Designing a minibinder for a stress-response A/B barrel protein

The target is a bacterial stress-response A/B barrel domain-containing protein.

Target sequence: MISHMVLLKCRNDVPEQQLTAMFDALAALVNKIPGLESYCGGENNSPEGIARGYTHAFYMQFADAQSRDNYLPHPDHEVVKKLIAAVLEDCNEPVLVIDF

Starting binder: SLDGLSPKERARAEQLMRMIPQLEQMIEDYHAKVAAVGEDDPEARRMKAQLTRLAEQFMPLWMGANQ

Structure prediction before any mutation:
Amino acid sequence: MISHMVLLKCRNDVPEQQLTAMFDALAALVNKIPGLESYCGGENNSPEGIARGYTHAFYMQFADAQSRDNYLPHPDHEVVKKLIAAVLEDCNEPVLVIDF
Amino acid sequence: SLDGLSPKERARAEQLMRMIPQLEQMIEDYHAKVAAVGEDDPEARRMKAQLTRLAEQFMPLWMGANQ
């Protein structure tokens, strides 16, 4: 099993429905990508500053390393990557990826 | 700032503040262990299992599922 945790610095001017659409698209990948076994994600519901500027996160689990490697270039993932890119703050390291 | 938080909100914020550096350290230790002995080593597997449990606890707190 491979864990993939992603923390995001999203701009505060993004409409809520755009962020919801992004997270819905991420959740839908469970049904589209072989070997993606679980997903959760959402906004940090804590006071500002505690998360080192990261405002949103998601967490995925893959059956094995091959499944995670196949996910990275998968066409449905590429579509979602564009949704993520559209909401990111223009800053240093707006995406933090933690794989284990 | 934690000022102005209810006791419940403060406890959650304090737990998250403890968990972030804990996750970062455990991930660093895990990767070092894997580099030294491989991912199939029994200790590396135990460290990964512990990381996975911590990550699964972290996400509900992050999203405030237990508000």

Every structure and binding effect described here is a computed prediction, and none has been measured in an experiment.

Q: With the starting binder as the template, what do the swaps M17→E/W62→F do?

A: Predicted affinity increases greatly. On the binder's second helix, W62 lies against target L7, N44, A51, Y54, H56 and A57 and hydrogen-bonds to the G42 backbone. The smaller F62 gives up target L7 and G42 but adds E43 and T55. On the first helix, position 17 trades contact with target I50 for a hydrogen bond to the A51 backbone. Binder I20 and L23 also reach target L7 and M5, so the helices may sit more snugly, though neither swap can be credited alone. This mutant becomes the template.

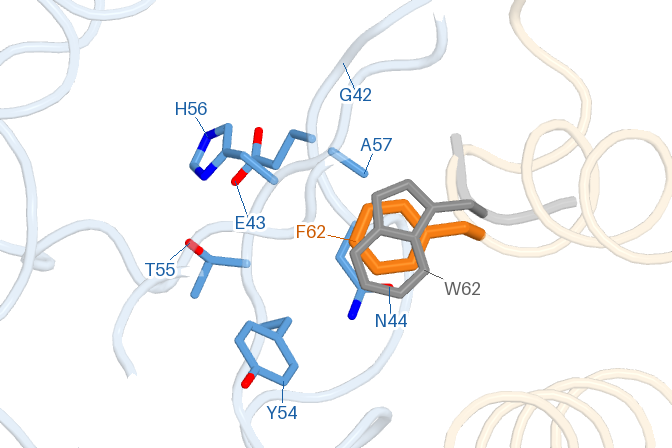
W62→F, with the old side chain gray, the new one orange, and target residues including N44, Y54 and H56 blue. The close-ups each come from a single predicted structure, whose polar contacts are dashed; the text counts only contacts that most of the models share.

Q: How does L16→F/F62→L compare with this template?

A: Predicted affinity decreases sharply. Binder L62 keeps target N44 and a backbone hydrogen bond with N45 but leaves the stretch from Y54 to A57, perhaps because leucine lacks a broad, flat face. Binder F16 finds no lasting partner where L16 touched target I50, and the whole binder shifts. The template stays.

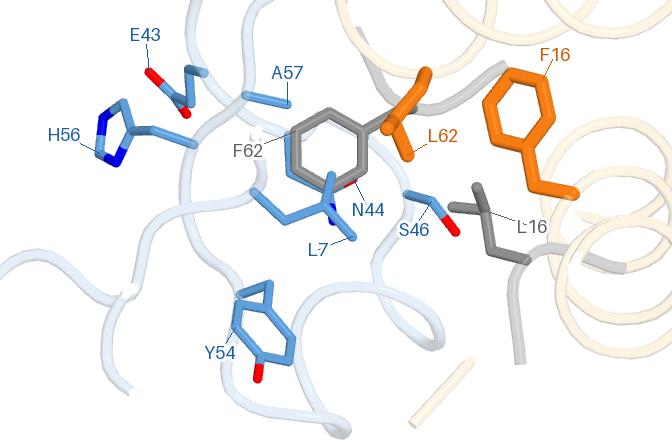
F62→L and L16→F, shown with target L7, N44, S46 and Y54.

Q: What happens with R12→G/L51→V/F62→M?

A: There is a large decrease in predicted affinity. Binder G12 loses arginine's hydrogen bond to the target N45 backbone, and glycine may also loosen the first helix. The flexible M62 reaches target L7 but lets go of E43, A51, T55 and H56. Binder V51 still meets target F100, so the visible losses lie elsewhere. None of these swaps is kept.

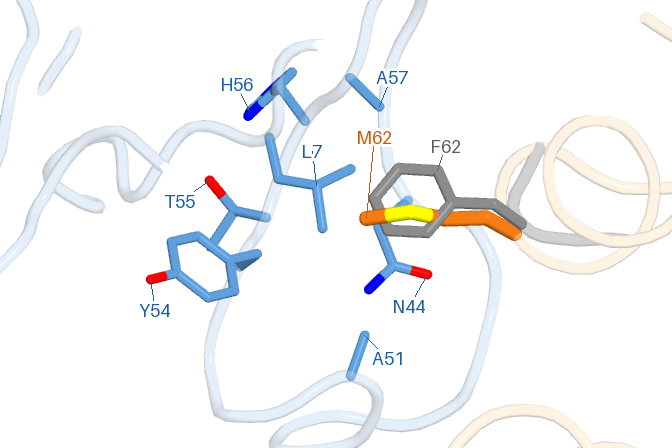
F62→M among target L7, N44, Y54 and A57.

Q: What if two second-helix phenylalanines become valine, in F58→V/F62→V?

A: Predicted affinity decreases steeply, and the mutant cannot be placed reliably on the target. In the template, binder F58 covers the hydrophobic target strand residues M5 and L7, while F62 spans the patch around H56. Valine is probably too short for these jobs, and its branching suits a helix poorly.

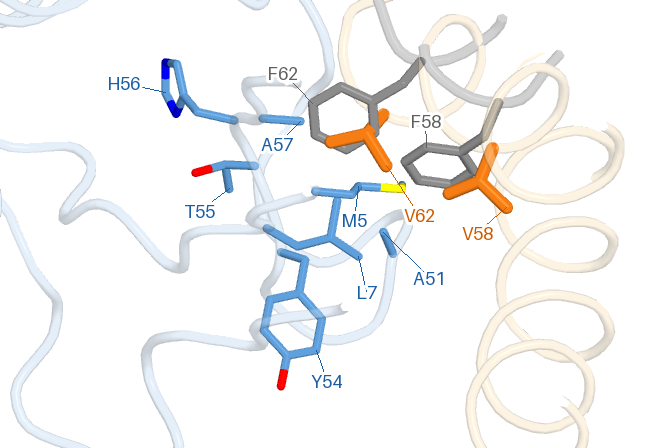
F62→V and F58→V, with target M5, L7, Y54 and H56.

Q: Where does R12→I/L16→M/Q67→R leave the design?

A: Predicted affinity is essentially unchanged. Binder I12 rests on target P47 instead of bonding to the N45 backbone, and position 16 moves from target I50 to S46. At the binder's tail, R67 only grazes target N45 and P47. This target loop seems to accept different sets of contacts, and the template is retained.

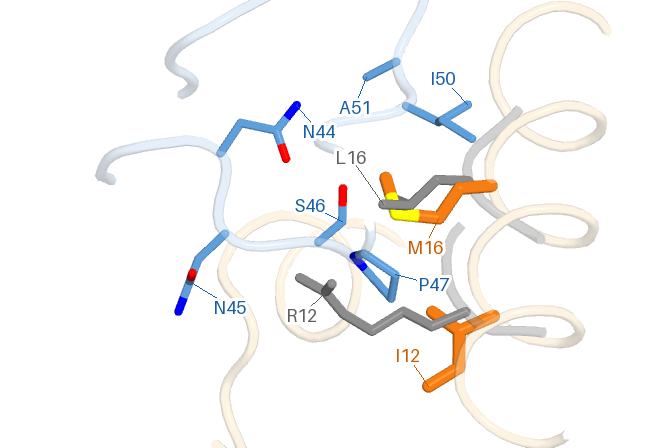
R12→I and L16→M beside target N45, S46, P47 and I50.

Q: What is the effect of E56→Y/M59→V/M63→Q, all on the second helix?

A: Predicted affinity decreases greatly, and no dependable bound structure emerges. Template E56 only skims the target, but M59 lies across target M5, C40, A57, F58 and Y59, and M63 covers target C40 to G42. Long, pliable methionines probably fit this strand surface in a way the new combination cannot, although the separate effects are unknown.

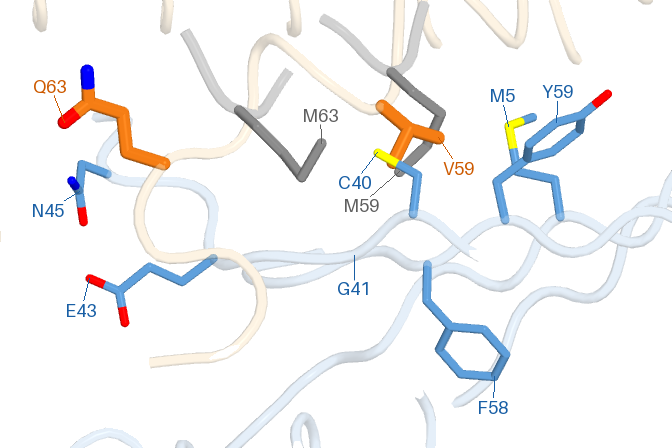
M59→V and M63→Q, with target M5, C40, G41 and Y59.

Q: How does the first helix respond to L16→P/E17→D?

A: The result is a large decrease in predicted affinity. Binder P16 touches target S46 and A51 in place of I50, and D17 hydrogen-bonds to the backbone of target R52 as well as A51. Nearby, however, binder L5, R12 and A13 lose contacts with the target loop. Proline, which lacks a backbone NH, may distort this part of the helix.

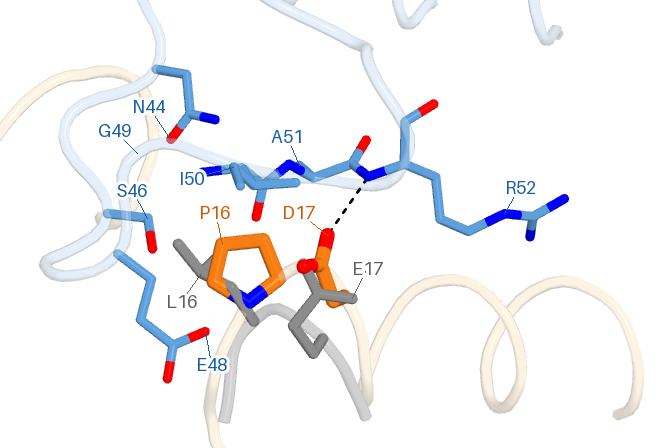
E17→D and L16→P near target S46, I50, A51 and R52.

Q: What comes of E17→Y/F62→H?

A: Predicted affinity decreases by a wide margin. The mutant's placement is too uncertain to read contacts from. Histidine keeps a ring at binder position 62, but a smaller, more polar one that may be costly to bury. Tyrosine also replaces the glutamate that bonds to the target A51 backbone, so either swap could contribute.

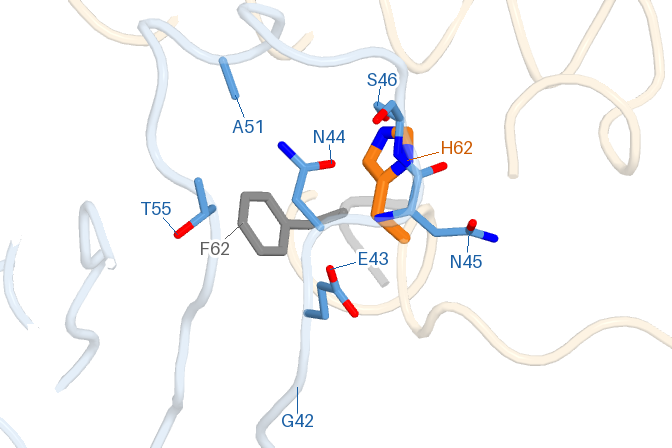
F62→H laid onto the template's pose, with target E43, N44, N45 and T55.

Q: And E24→L/F62→M?

A: Predicted affinity decreases. Binder L24 still touches target L96 but cannot form glutamate's salt bridge with R52. Binder M62 holds target A51 and Y54 to A57 while losing E43, N44 and the backbone hydrogen bond with N45. As before, methionine appears to cover only part of the phenylalanine site.

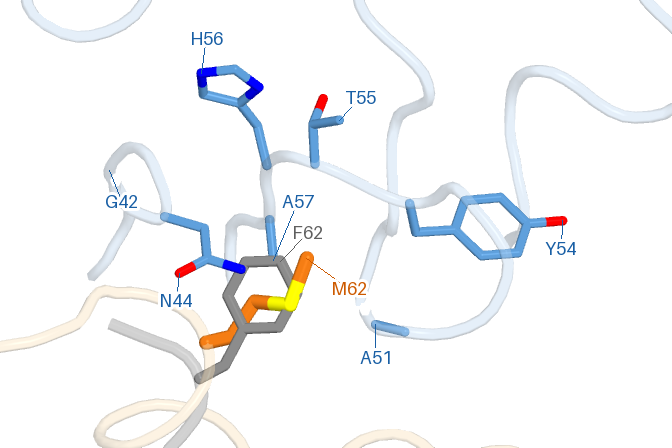
F62→M with target N44, A51, Y54 and H56.

Q: What does A13→I/P21→D do?

A: Predicted affinity increases. Binder P21 only brushes target R52, whereas D21 forms a salt bridge with it, alongside the one from binder E24. Position 13 moves from target I50 to G49. The added charge pairing, a more regular helix without proline, or the larger side chain at 13 may outweigh the losses, which include the bond from binder E17 to target A51. This mutant is the new template.

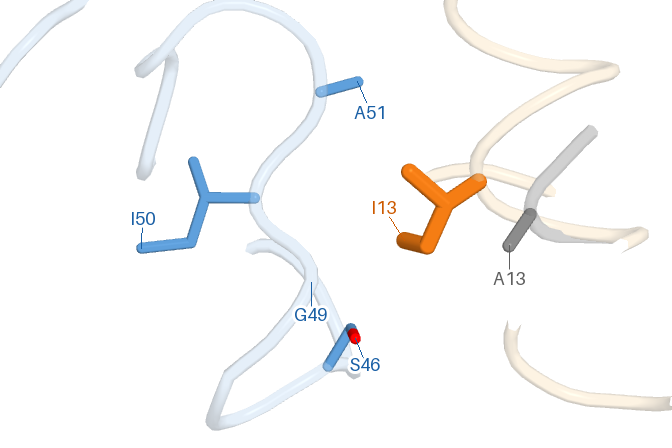
A13→I beside target S46, G49, I50 and A51.

Q: Built on that template, how does E24→P/M63→Y fare?

A: Its predicted affinity decreases. Binder Y63 leaves target C40 but gains hydrogen bonds to the G41 and G42 backbone. Binder P24 stays against target L96 and loses the salt bridge with R52, although binder E17 picks one up. A proline within the first helix plausibly costs more than the new bonds return, but the tyrosine is not tested alone.

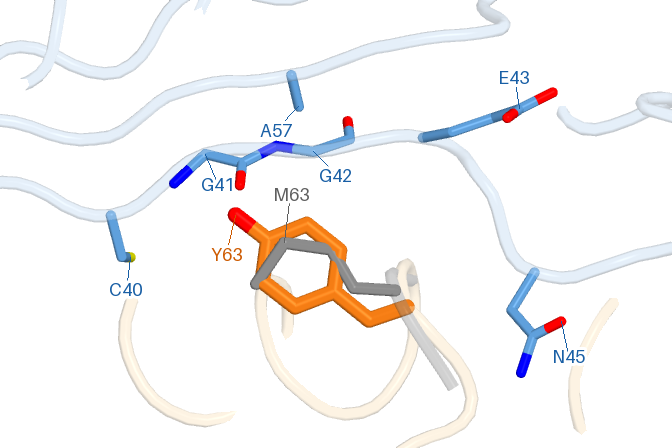
M63→Y with target C40, G41, G42 and N45.

Q: What follows from I20→Q/F58→I/F62→S?

A: A steep decrease in predicted affinity follows, with no trustworthy binding arrangement. In the template, binder I20 and F58 both touch target L7, and F62 lies against target Y54 to A57. Making positions 20 and 62 polar while removing the ring at 58 probably strips away much of the interface's hydrophobic centre.

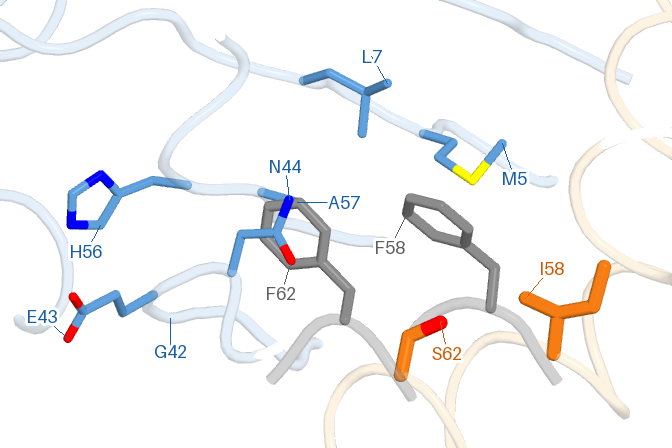
F62→S and F58→I, with target M5, L7, N44 and H56.

Q: What about E17→I/K48→G/F62→V?

A: Predicted affinity decreases heavily, and the binder's position is left unresolved. Template K48 hydrogen-bonds to the target M1 backbone and leans on F100, while template E17 touches target A51 and R52. With the ring at 62 also gone, the mutant probably weakens several separate parts of the interface at once.

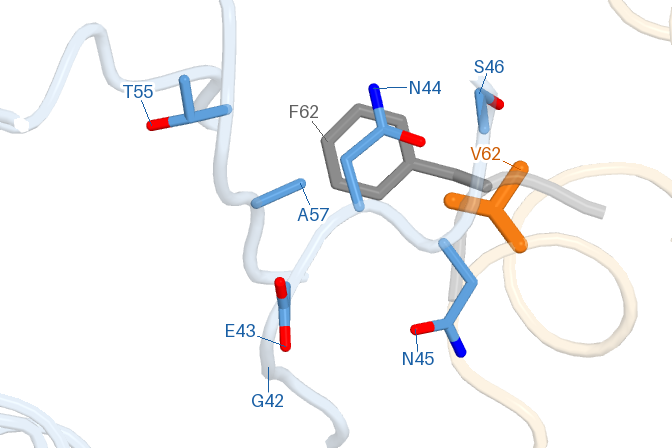
F62→V with target E43, N44, T55 and A57.

Q: How does I13→V/I27→A/P60→A turn out?

A: It increases predicted affinity. Binder V13 keeps target G49 and adds A51, while binder L5 settles against E48 and G49 in the same target loop. Binder A27 only skims target I98 and D99, where I27 rested on I98 and F100. Position 60 has no lasting target contact before or after, so any benefit there may come from replacing proline with helix-friendly alanine. The contacts do not single out a cause, and all three swaps pass into the template.

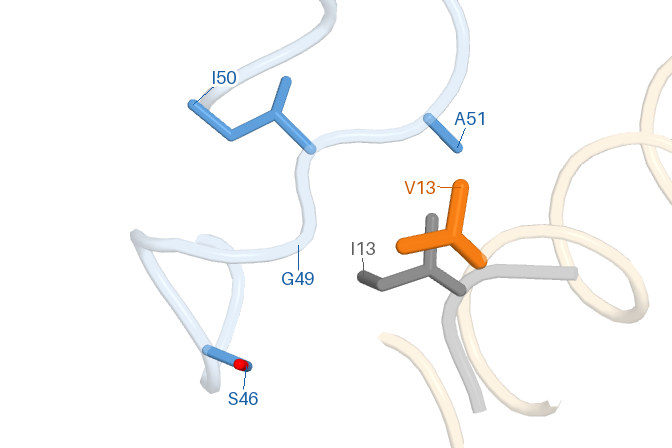
I13→V beside target S46, G49, I50 and A51.

Q: What does L51→Y/F62→S/M63→Q do to the updated template?

A: Predicted affinity decreases strongly. Binder S62 touches only target I50, abandoning the phenylalanine site and the backbone bond with N45. Binder Q63 keeps target G41 but not G42, and Y51 meets target F100 as leucine did. The small, polar serine seems the likeliest source of the loss.

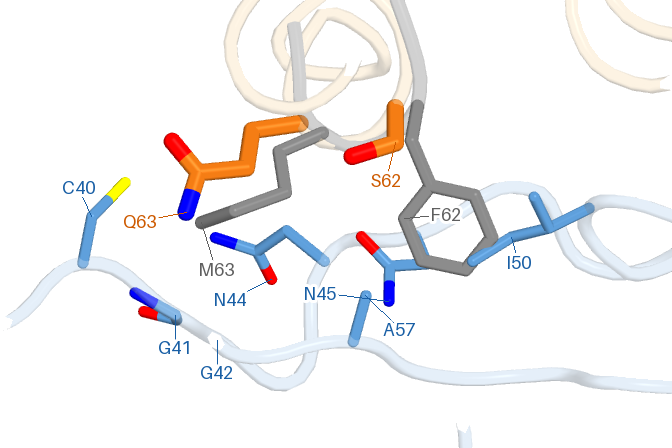
F62→S and M63→Q, with target G41, G42, N44 and I50.

Q: What happens when aromatics replace aromatics, in Y30→W/F62→Y?

A: Predicted affinity decreases. Binder W30 rests on target F100, as Y30 did. Binder Y62 gains hydrogen bonds to the backbone of target Y54 and H56 but loses E43 and the backbone bond with N45. Accommodating the hydroxyl may pull the ring from its preferred seat, though a cost from W30 cannot be excluded.

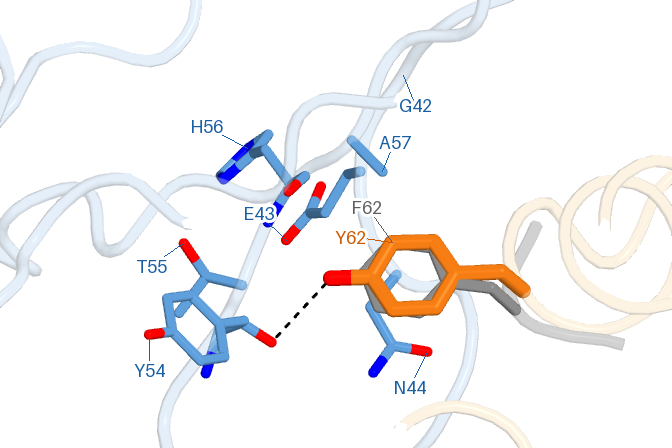
F62→Y among target N44, Y54, T55 and H56.

Q: How does L51→M/F62→I compare?

A: This mutant shows a decrease in predicted affinity. Binder M51 preserves the contact with target F100. Binder I62 touches just target I50 and A57 and makes no backbone bond with N45, suggesting that hydrophobicity without the ring's shape is not enough here.

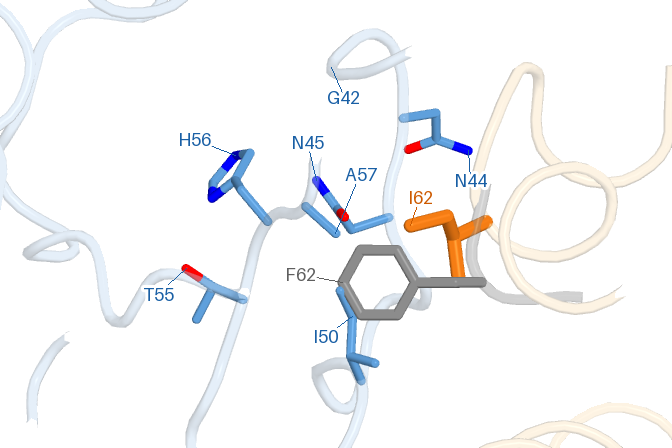
F62→I with target N44, N45, I50 and A57.

Q: What is the result of D21→A/F58→R?

A: Predicted affinity decreases sharply. Neither new side chain holds on to the target: binder A21 forfeits the salt bridge with target R52, and R58 leaves target M5 and L7. A charged arginine is probably a poor match for that nonpolar patch, but the two losses cannot be separated.

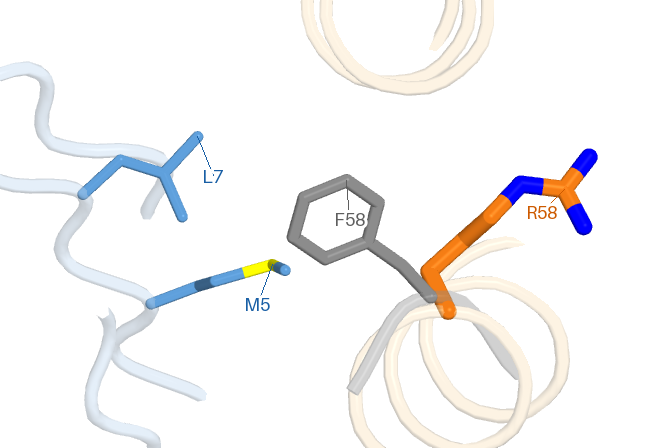
F58→R with target M5 and L7.

Q: What does E24→W/L51→M change?

A: Predicted affinity stays about level. Binder W24 gives up the salt bridge with target R52 but extends from L96 onto I98, and M51 still meets target F100. The wider hydrophobic contact may offset the lost charge pair, particularly with binder D21 still available to target R52. The template is kept.

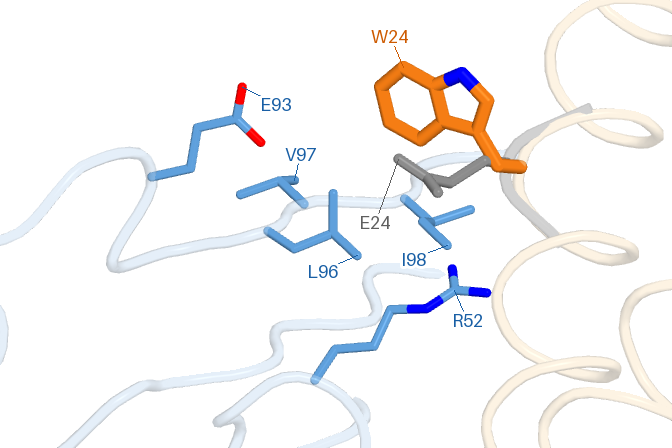
E24→W with target R52, L96 and I98.

The best design overall carries A13→V/M17→E/P21→D/I27→A/P60→A/W62→F. Its predicted affinity is far higher than the starting binder's, and its interface is modelled with confidence.

Final binder: SLDGLSPKERARVEQLERMIDQLEQMAEDYHAKVAAVGEDDPEARRMKAQLTRLAEQFMALFMGANQ

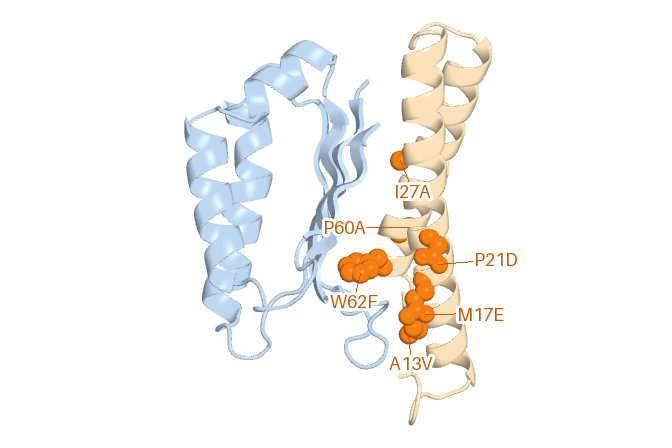
The whole final complex, with the target pale blue, the binder pale orange, and side chains that differ from the start as orange spheres.

Against this target, the predictions favor a hydrophobic face on the binder's second helix, built around phenylalanine at 62. Its ring lies against target E43, N44 and Y54 to A57, and its backbone bonds with N45. Every mutant replacing it has lower predicted affinity, whether the substitute is aliphatic, polar or another ring, although each carries other swaps too. Beside it, the favored designs keep binder F58 and I20 over the target's M5 and L7 patch, and methionines at 59 and 63 along the target strands. Binder Y30, K48 and L51 gather around target F100, with methionine apparently tolerated at 51.

On the first helix, the predictions favor acidic side chains at 17, 21 and 24 around target R52, though tryptophan at 24 appears to serve about equally by covering target L96 and I98. A compact hydrophobic residue at 13 suits the target loop at G49 and A51, while positions 12 and 16 allow some variation and 27 can be small. The changes to avoid, on these predictions, are shrinking the central hydrophobic residues, making them polar or charged, and introducing proline or glycine into the helices. Extra hydrogen bonds alone are no assurance of higher predicted affinity.